Fitting a minibinder to a Sphingorhabdus cupin

A surface that mixes glutamates with aromatic and aliphatic side chains poses two problems at once. A binder has to shield the nonpolar patches from water while leaving the neighbouring charges either solvated or paired. The target here, a cupin domain-containing protein from Sphingorhabdus, presented such a surface across its strands and loops.

Target sequence: MLVRSFQTETAEREEFAPAPDRLVNGNPAGETRNAYESADGRKYFGEWSCSAGAWRVNYSEWEYCRILEGNVRLTNNDGSVVEAGPGGNLVIEPGFEGVWENLTPVRKLYVIDLGEGGSE

Starting binder, 74 residues: MRRFARRVLRKVERILAKEKRYRTHFYGRFRVGGITFILRRLHYGPFYLIYRRNGKRYRVKISDLEEFLRRLED

Here is the predicted structure of the unmutated complex.
């Protein structure tokens, strides 16, 4: 099918938490609901929720986020800061390293393009 | 352990031995015995191994190695 429809509400729920050595503040934990996966396993669309807290992130991939609930703060390793609240959109470019902070519990939609990845 | 499954596990272990725990997402591909495997992670979640065998597509969480071995034997 060249055109696909999907619903995040019915997608399989999967729990996650950042590894302890990535934590900056709090004890965040959450879940994802991946509603779409491309045939080559590179593109994903889903819904993400996670409790308040902050953890280090390292992106080699592209991600779009639309914040549905809550407030986030992303701090680059160079110290620059971007914040977003409900209705906000973020694009995370490949190469971003820094801290993702949920200032409150957060719910978002995401689109992830894993790109070429690491060849092995 | 069967030779084929052992080869697949060694490839996964080699890939994961690099600094992959710091990557928020991950994607990698490799081949063993004519089968293409995709290893991927989203949002610091679990790693999954994705492959096709006998016309079916499988998605197996790496933490469930026993199920992974059973699926390769089928």
């Amino acid at each position: 099918m060249l055109v696909r429809s999907f619903q995040t509400e019915t997608a399989e729920r999967e729990e996650f938490a950042p590894a302890p050595d990535r934590l900056v503040n709090g004890n965040p934990a959450g879940e994802t609901r991946n509603a779409y996966e491309s045939a080559d396993g590179r593109k994903y669309f889903g819904e993400w929720s996670c409790s308040a807290g902050a953890w280090r992130v390292n992106y080699s991939e592209w991600e779009y986020c639309r914040i549905l609930e809550g407030n986030v703060r992303l701090t680059n390793n160079d110290g620059s800061v971007v914040e977003a609240g409900p209705g906000g959109n973020l694009v995370i470019e490949p190469g971003f390293e820094g801290v993702w902070e949920n200032l409150t519990p957060v719910r978002k939609l995401y689109v992830i393009d894993l790109g070429e990845g690491g060849s092995e | 352990m069967r030779r084929f499954a052992r080869r697949v596990l060694r490839k996964v272990e080699r890939i994961l031995a690099k600094e992959k725990r710091y990557r928020t997402h991950f994607y990698g591909r490799f081949r063993v015995g004519g089968i293409t495997f995709i290893l991927r992670r989203l949002h610091y979640g679990p790693f999954y191994l994705i492959y096709r065998r006998n016309g079916k597509r499988y998605r197996v969480k790496i933490s469930d190695l026993e199920e992974f071995l059973r699926r390769l034997e089928d």

Nothing was measured: the structures were predictions, and every judgment about binding was drawn from them. Each variant was made from the best design so far, called the parent, and ranked against it.

1. The first variant put asparagine in place of the binder's Phe26, tyrosine in place of Leu42 and asparagine in place of Tyr48. It ranked far worse. In the parent, Leu42 nestled against target Tyr44, Ile112 and Leu114, binder Tyr48 hydrogen-bonded to target Glu14, and binder Phe26 only grazed the surface. The variant could not be placed reliably. Tyrosine may have crowded the leucine's nonpolar site, though no swap was tested alone.

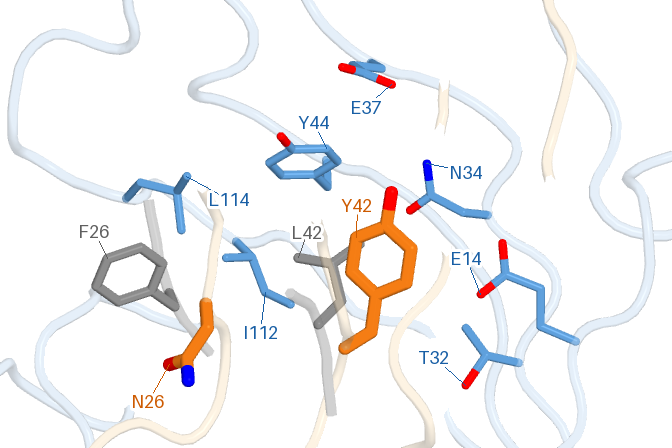
Tyrosine in place of Leu42 and asparagine in place of Phe26, with old side chains gray, new ones orange, and target residues including Tyr44, Ile112 and Leu114 blue. Dashes in these pictures mark polar contacts in a single prediction; only those that persist from model to model count as bonds in the text.

2. With asparagine in place of Arg23 and phenylalanine in place of Arg40, the binder ranked worse. Position 23 traded a salt bridge to target Glu61 and a hydrogen bond to target Ser60 for a hydrogen bond to target Asn58. Phe40 still lay against target Tyr44, but could neither hydrogen-bond to it nor pair with target Glu37. Removing positive charges from an acidic surface plausibly contributed.

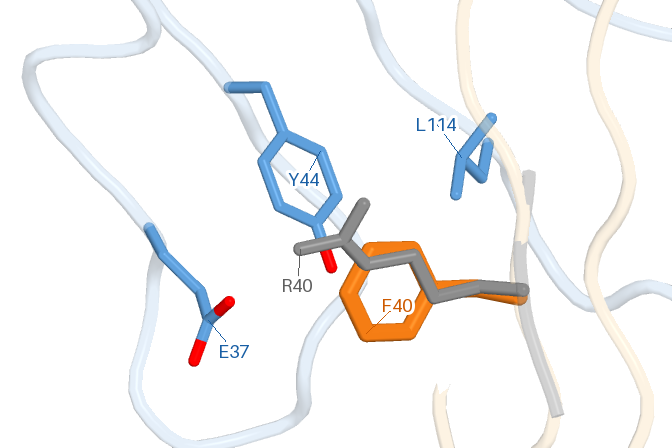
Phenylalanine in place of Arg40, with target Glu37, Tyr44 and Leu114.

3. Next the binder received asparagine in place of Arg40, isoleucine in place of His43 and phenylalanine in place of Tyr44. It ranked far worse, yielding no dependable complex. His43 had rested against target Thr32, Trp48 and Tyr110 and hydrogen-bonded to Glu63. Binder Tyr44 had covered target Trp55 and Val57 and bonded to the backbone of Arg56. Both loop replacements lacked polar side-chain groups, which may have compounded the loss of the arginine.

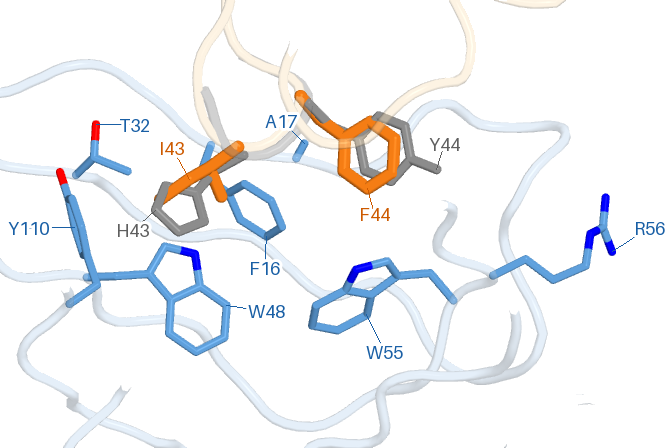
Isoleucine in place of His43 and phenylalanine in place of binder Tyr44, with target Trp48, Trp55, Arg56 and Tyr110.

4. Serine in place of Tyr22 and isoleucine in place of Val60 left the binder's rank about the same, so the parent stayed. Tyr22 had leaned on target Arg22, which the serine only brushed, and binder position 60 made no lasting contact either way. The aromatic ring at 22 therefore seemed dispensable.

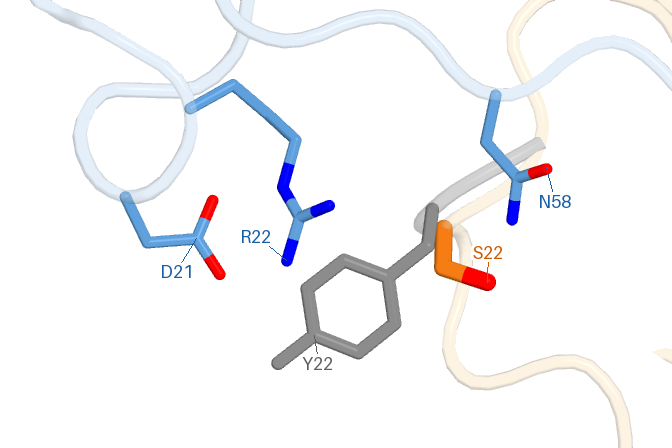
Serine in place of Tyr22, with target Asp21, Arg22 and Asn58.

5. A binder carrying isoleucine in place of His25, lysine in place of Tyr27 and lysine in place of Tyr44 ranked far worse. His25 had contacted target Tyr59, Glu61, Ile112 and Leu114 and hydrogen-bonded to Glu63. Binder Tyr27 had spanned two target loops, touching Gly41, Arg42, Leu114 and Gly117 and bonding to the backbone of Asp40. No trustworthy arrangement emerged, perhaps because three fitted rings disappeared together.

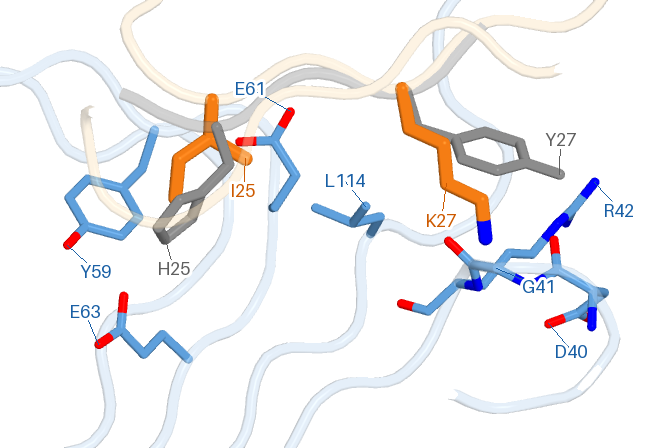
Lysine in place of Tyr27 and isoleucine in place of His25, laid onto the parent's pose, with target Asp40, Arg42, Tyr59 and Glu63.

6. This variant combined tyrosine in place of the binder's Phe26, histidine in place of Arg40 and tryptophan in place of His43. It ranked far worse, and its position on the target was uncertain. Histidine, shorter than arginine and mostly neutral, was probably a poor partner for target Glu37. Tryptophan may also have been too bulky for the space beside target Trp48 and Tyr110.

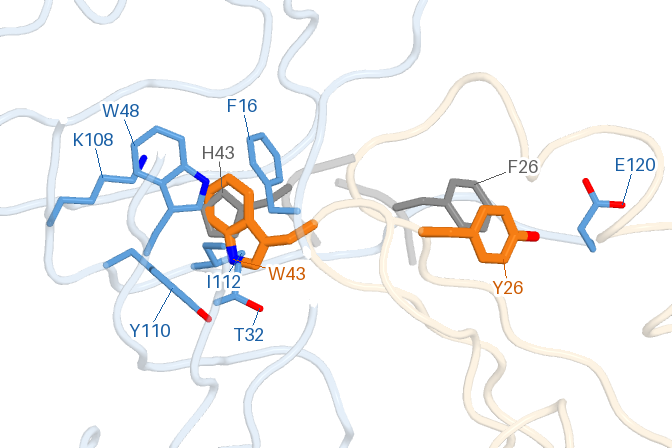
Tryptophan in place of His43 and tyrosine in place of Phe26, with target Thr32, Trp48 and Tyr110.

7. Lysine in place of Arg40 and valine in place of Leu42 made the binder rank far worse, with no credible placement. Both swaps preserved chemical class, which suggested that shape mattered at one or both sites. Lysine lacked the flat, branched tip with which arginine could engage target Glu37 and Tyr44 together, and valine may have fallen short of target Ile112 and Leu114.

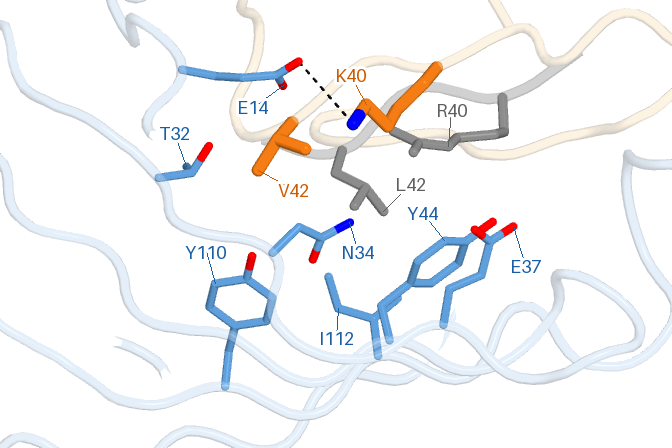
Valine in place of Leu42 and lysine in place of Arg40, with target Glu37, Tyr44 and Ile112.

8. With isoleucine in place of Gly28 and methionine in place of Leu42, the binder ranked far worse. Gly28 had only skimmed target Gly118, whereas binder Leu42 had sat on the nonpolar patch. Flexible methionine may have fitted that patch less snugly, but without a reliable complex the isoleucine remained a suspect too.

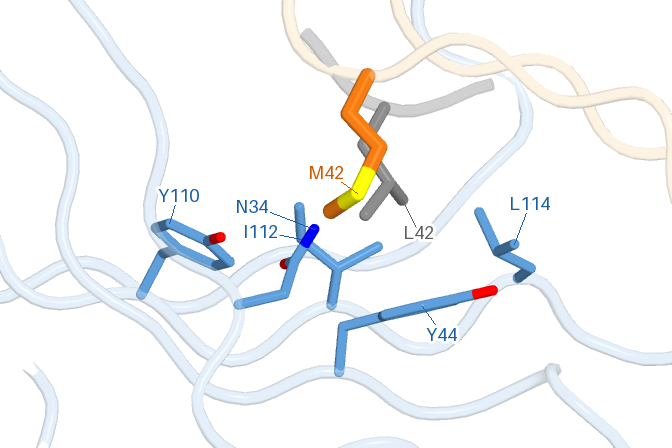
Methionine in place of Leu42, with target Tyr44, Ile112 and Leu114.

9. The binder then took glutamate in place of Arg40, tyrosine in place of Arg41 and phenylalanine in place of Tyr48. The result ranked far worse and found no convincing seat. Glutamate would probably have repelled target Glu37, and phenylalanine lacked the hydroxyl for bonding to target Glu14. Binder Arg41 had made only glancing contact with target Leu114.

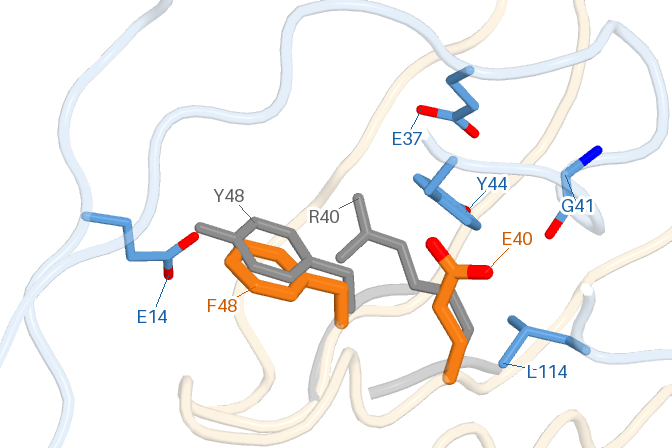
Glutamate in place of Arg40 and phenylalanine in place of Tyr48, laid onto the parent's pose, with target Glu14, Glu37 and Tyr44.

10. Lysine in place of Arg21, arginine in place of Ile50 and arginine in place of Lys61 gave a binder that ranked about level and was not kept. Unlike the isoleucine, Arg50 formed a salt bridge with target Glu37 and hydrogen bonds to target Tyr44 and the Ser38 backbone. However, binder position 61 lost its salt bridge to target Glu14, and Lys21 scarcely reached target Asn58. Gain and loss may have cancelled.

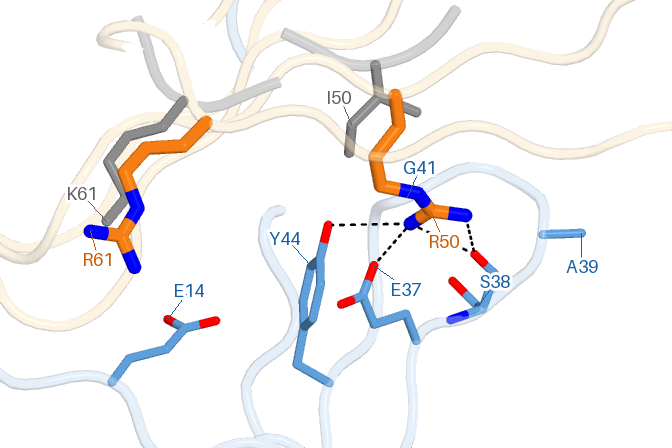
Arginines in place of Ile50 and Lys61, with target Glu14, Glu37, Ser38 and Tyr44.

11. Another variant placed glutamate in place of the binder's His25, phenylalanine in place of Tyr27 and serine in place of His43. It ranked far worse, and its geometry was unresolved. The new acid would have faced target Glu61 and Glu63, phenylalanine had no hydroxyl to offer the target's Asp40 loop, and serine could cover little of target Trp48 or Tyr110. Any of these could have been responsible.

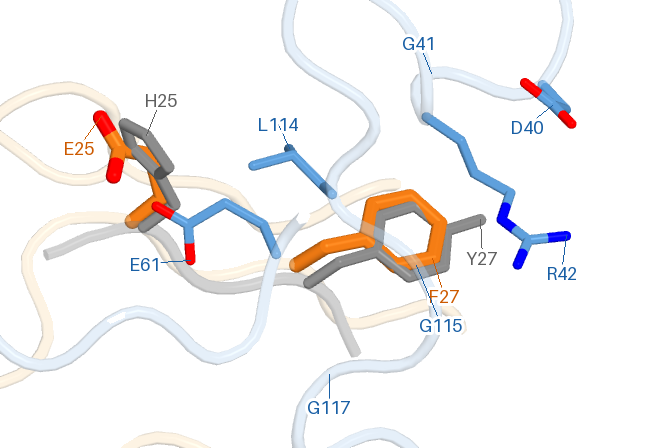
Phenylalanine in place of Tyr27 and glutamate in place of His25, with target Asp40, Arg42, Glu61 and Leu114.

12. With asparagine in place of His25, lysine in place of Arg29 and arginine in place of Tyr48, the binder ranked much as before, and the parent was retained. Asn25 kept contact with target Glu61 and Leu114 but gave up Tyr59, Glu63 and Ile112. Binder position 29 shed a close like-charge approach to target Arg42 and made a backbone hydrogen bond with target Glu120. Binder Arg48 met target Glu14 through a salt bridge. Neither original ring appeared essential in this combination.

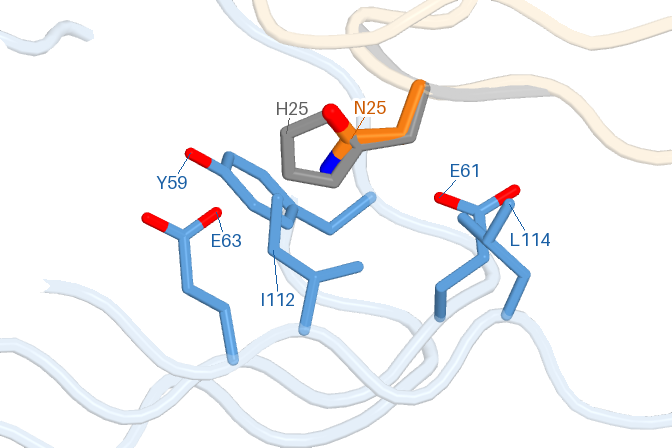
Asparagine in place of His25, with target Tyr59, Glu61, Glu63 and Leu114.

13. Lysine in place of Tyr22 and phenylalanine in place of Gly28 produced a binder that ranked better and became the parent. Lys22 paired with target Asp21, although it lay against the like-charged target Arg22. Binder Phe28 spread over target Gly118, Ser119 and Glu120, where glycine had offered almost nothing. Binder Lys11 and Arg14 also gained salt bridges to that glutamate, while binder Arg23 lost its links to target Ser60 and Glu61. Fuller contact with the target's tail may have helped, but neither swap was isolated.

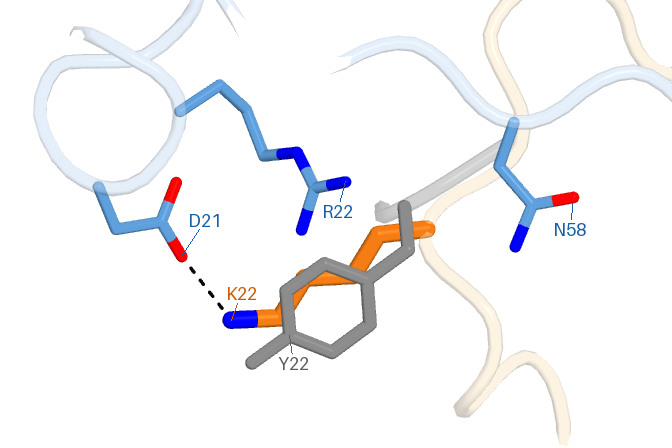
Lysine in place of Tyr22, with target Asp21, Arg22 and Asn58.

14. The new parent received glycine in place of Arg21, arginine in place of Lys22 and aspartate in place of Tyr44. Its rank hardly moved, and the swaps were dropped. Gly21 lost hydrogen bonds to target Asn58 and Ser60, while binder Arg22 preserved the pairing with target Asp21. Binder Asp44 replaced the ring's broad contact with a hydrogen bond to target Trp55. Elsewhere, binder Arg23 regained target Glu61 as binder Arg40 lost target Glu37, so the changes may have balanced.

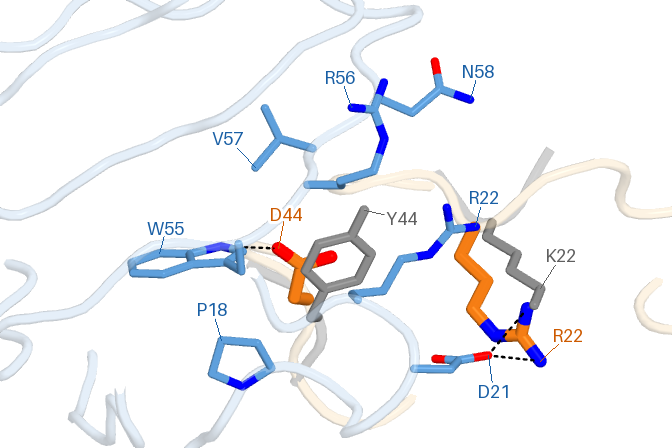
Aspartate in place of binder Tyr44 and arginine in place of Lys22, with target Asp21, Arg22, Trp55 and Val57.

15. A binder with leucine in place of Phe28, serine in place of His43 and valine in place of Pro46 ranked far worse. No reliable complex was predicted. The parent's Phe28 had covered the target's tail, its His43 had met target Thr32, Trp48 and Tyr110, and its Pro46 had touched target Glu14. Serine may have left a gap, and losing proline may have loosened the loop.

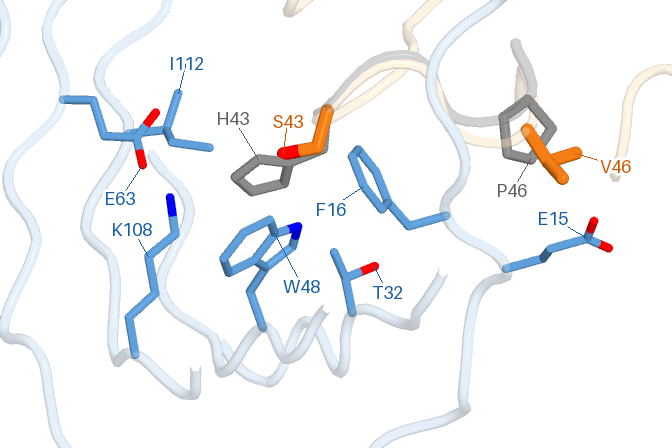
Serine in place of His43 and valine in place of Pro46, with target Thr32, Trp48 and Glu63.

16. Given glycine in place of Arg21, serine in place of His25 and histidine in place of Phe68, the binder ranked better and became the parent. Gly21 exchanged bonds to target Asn58 and Ser60 for a backbone hydrogen bond to target Arg22. Binder Ser25 gave up histidine's wider contacts but hydrogen-bonded to target Glu61 and, through its backbone, to Ser60. Binder His43 gained contact with target Ile112 and binder Tyr44 with target Arg22, while binder Lys22 lost its salt bridge. Position 68 had no steady contact before or after. Smaller residues may have let the binder's loop settle more favorably, though the credit could not be divided.

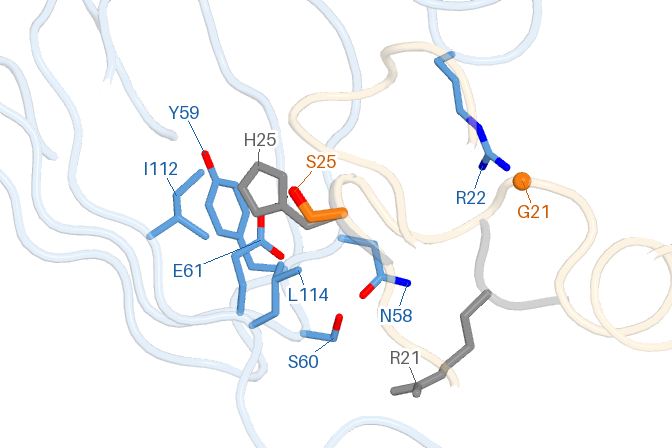
Serine in place of His25 and glycine in place of Arg21, with target Arg22, Asn58, Ser60 and Glu61.

That variant was the best overall and ranked far better than the starting design. It carried five changes: Gly21, Lys22, Ser25, Phe28 and His68.

Final binder: MRRFARRVLRKVERILAKEKGKRTSFYFRFRVGGITFILRRLHYGPFYLIYRRNGKRYRVKISDLEEHLRRLED

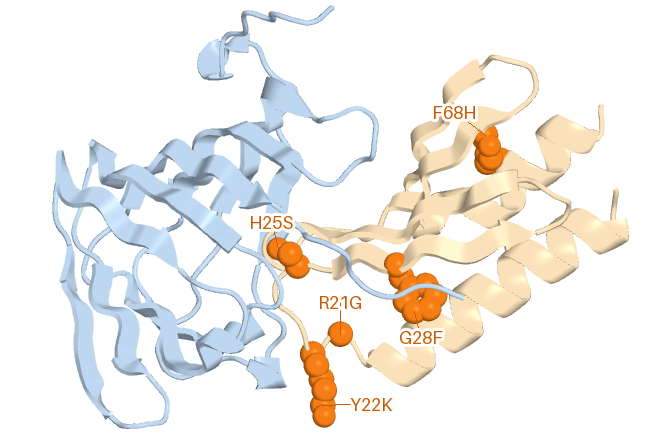
The whole final complex, with the target pale blue, the binder pale orange and side chains that differ from the start as orange spheres.

The predictions favored keeping a central set of binder residues: Arg40 against target Glu37 and Tyr44, Leu42 on target Tyr44, Ile112 and Leu114, His43 beside target Trp48, Tyr110 and Glu63, and Tyr27 between two target loops. Every variant that altered one of these ranked worse, usually far worse, even with similar chemistry. Because swaps always came in groups, each residue's share of the predicted affinity remained an inference.

Around that centre, the favored binder combined glycine at 21, a small hydrogen-bonding side chain at 25 and an aromatic ring at 28 along the target's tail. It also offered positive charges or hydrogen-bond donors to target Glu12, Glu14 and Glu120. Binder positions 22, 44 and 48 accepted some quite different side chains. The predictions argued against resizing the central residues, stripping their polar groups, or placing acids at binder positions 25 and 40, opposite the target's glutamates.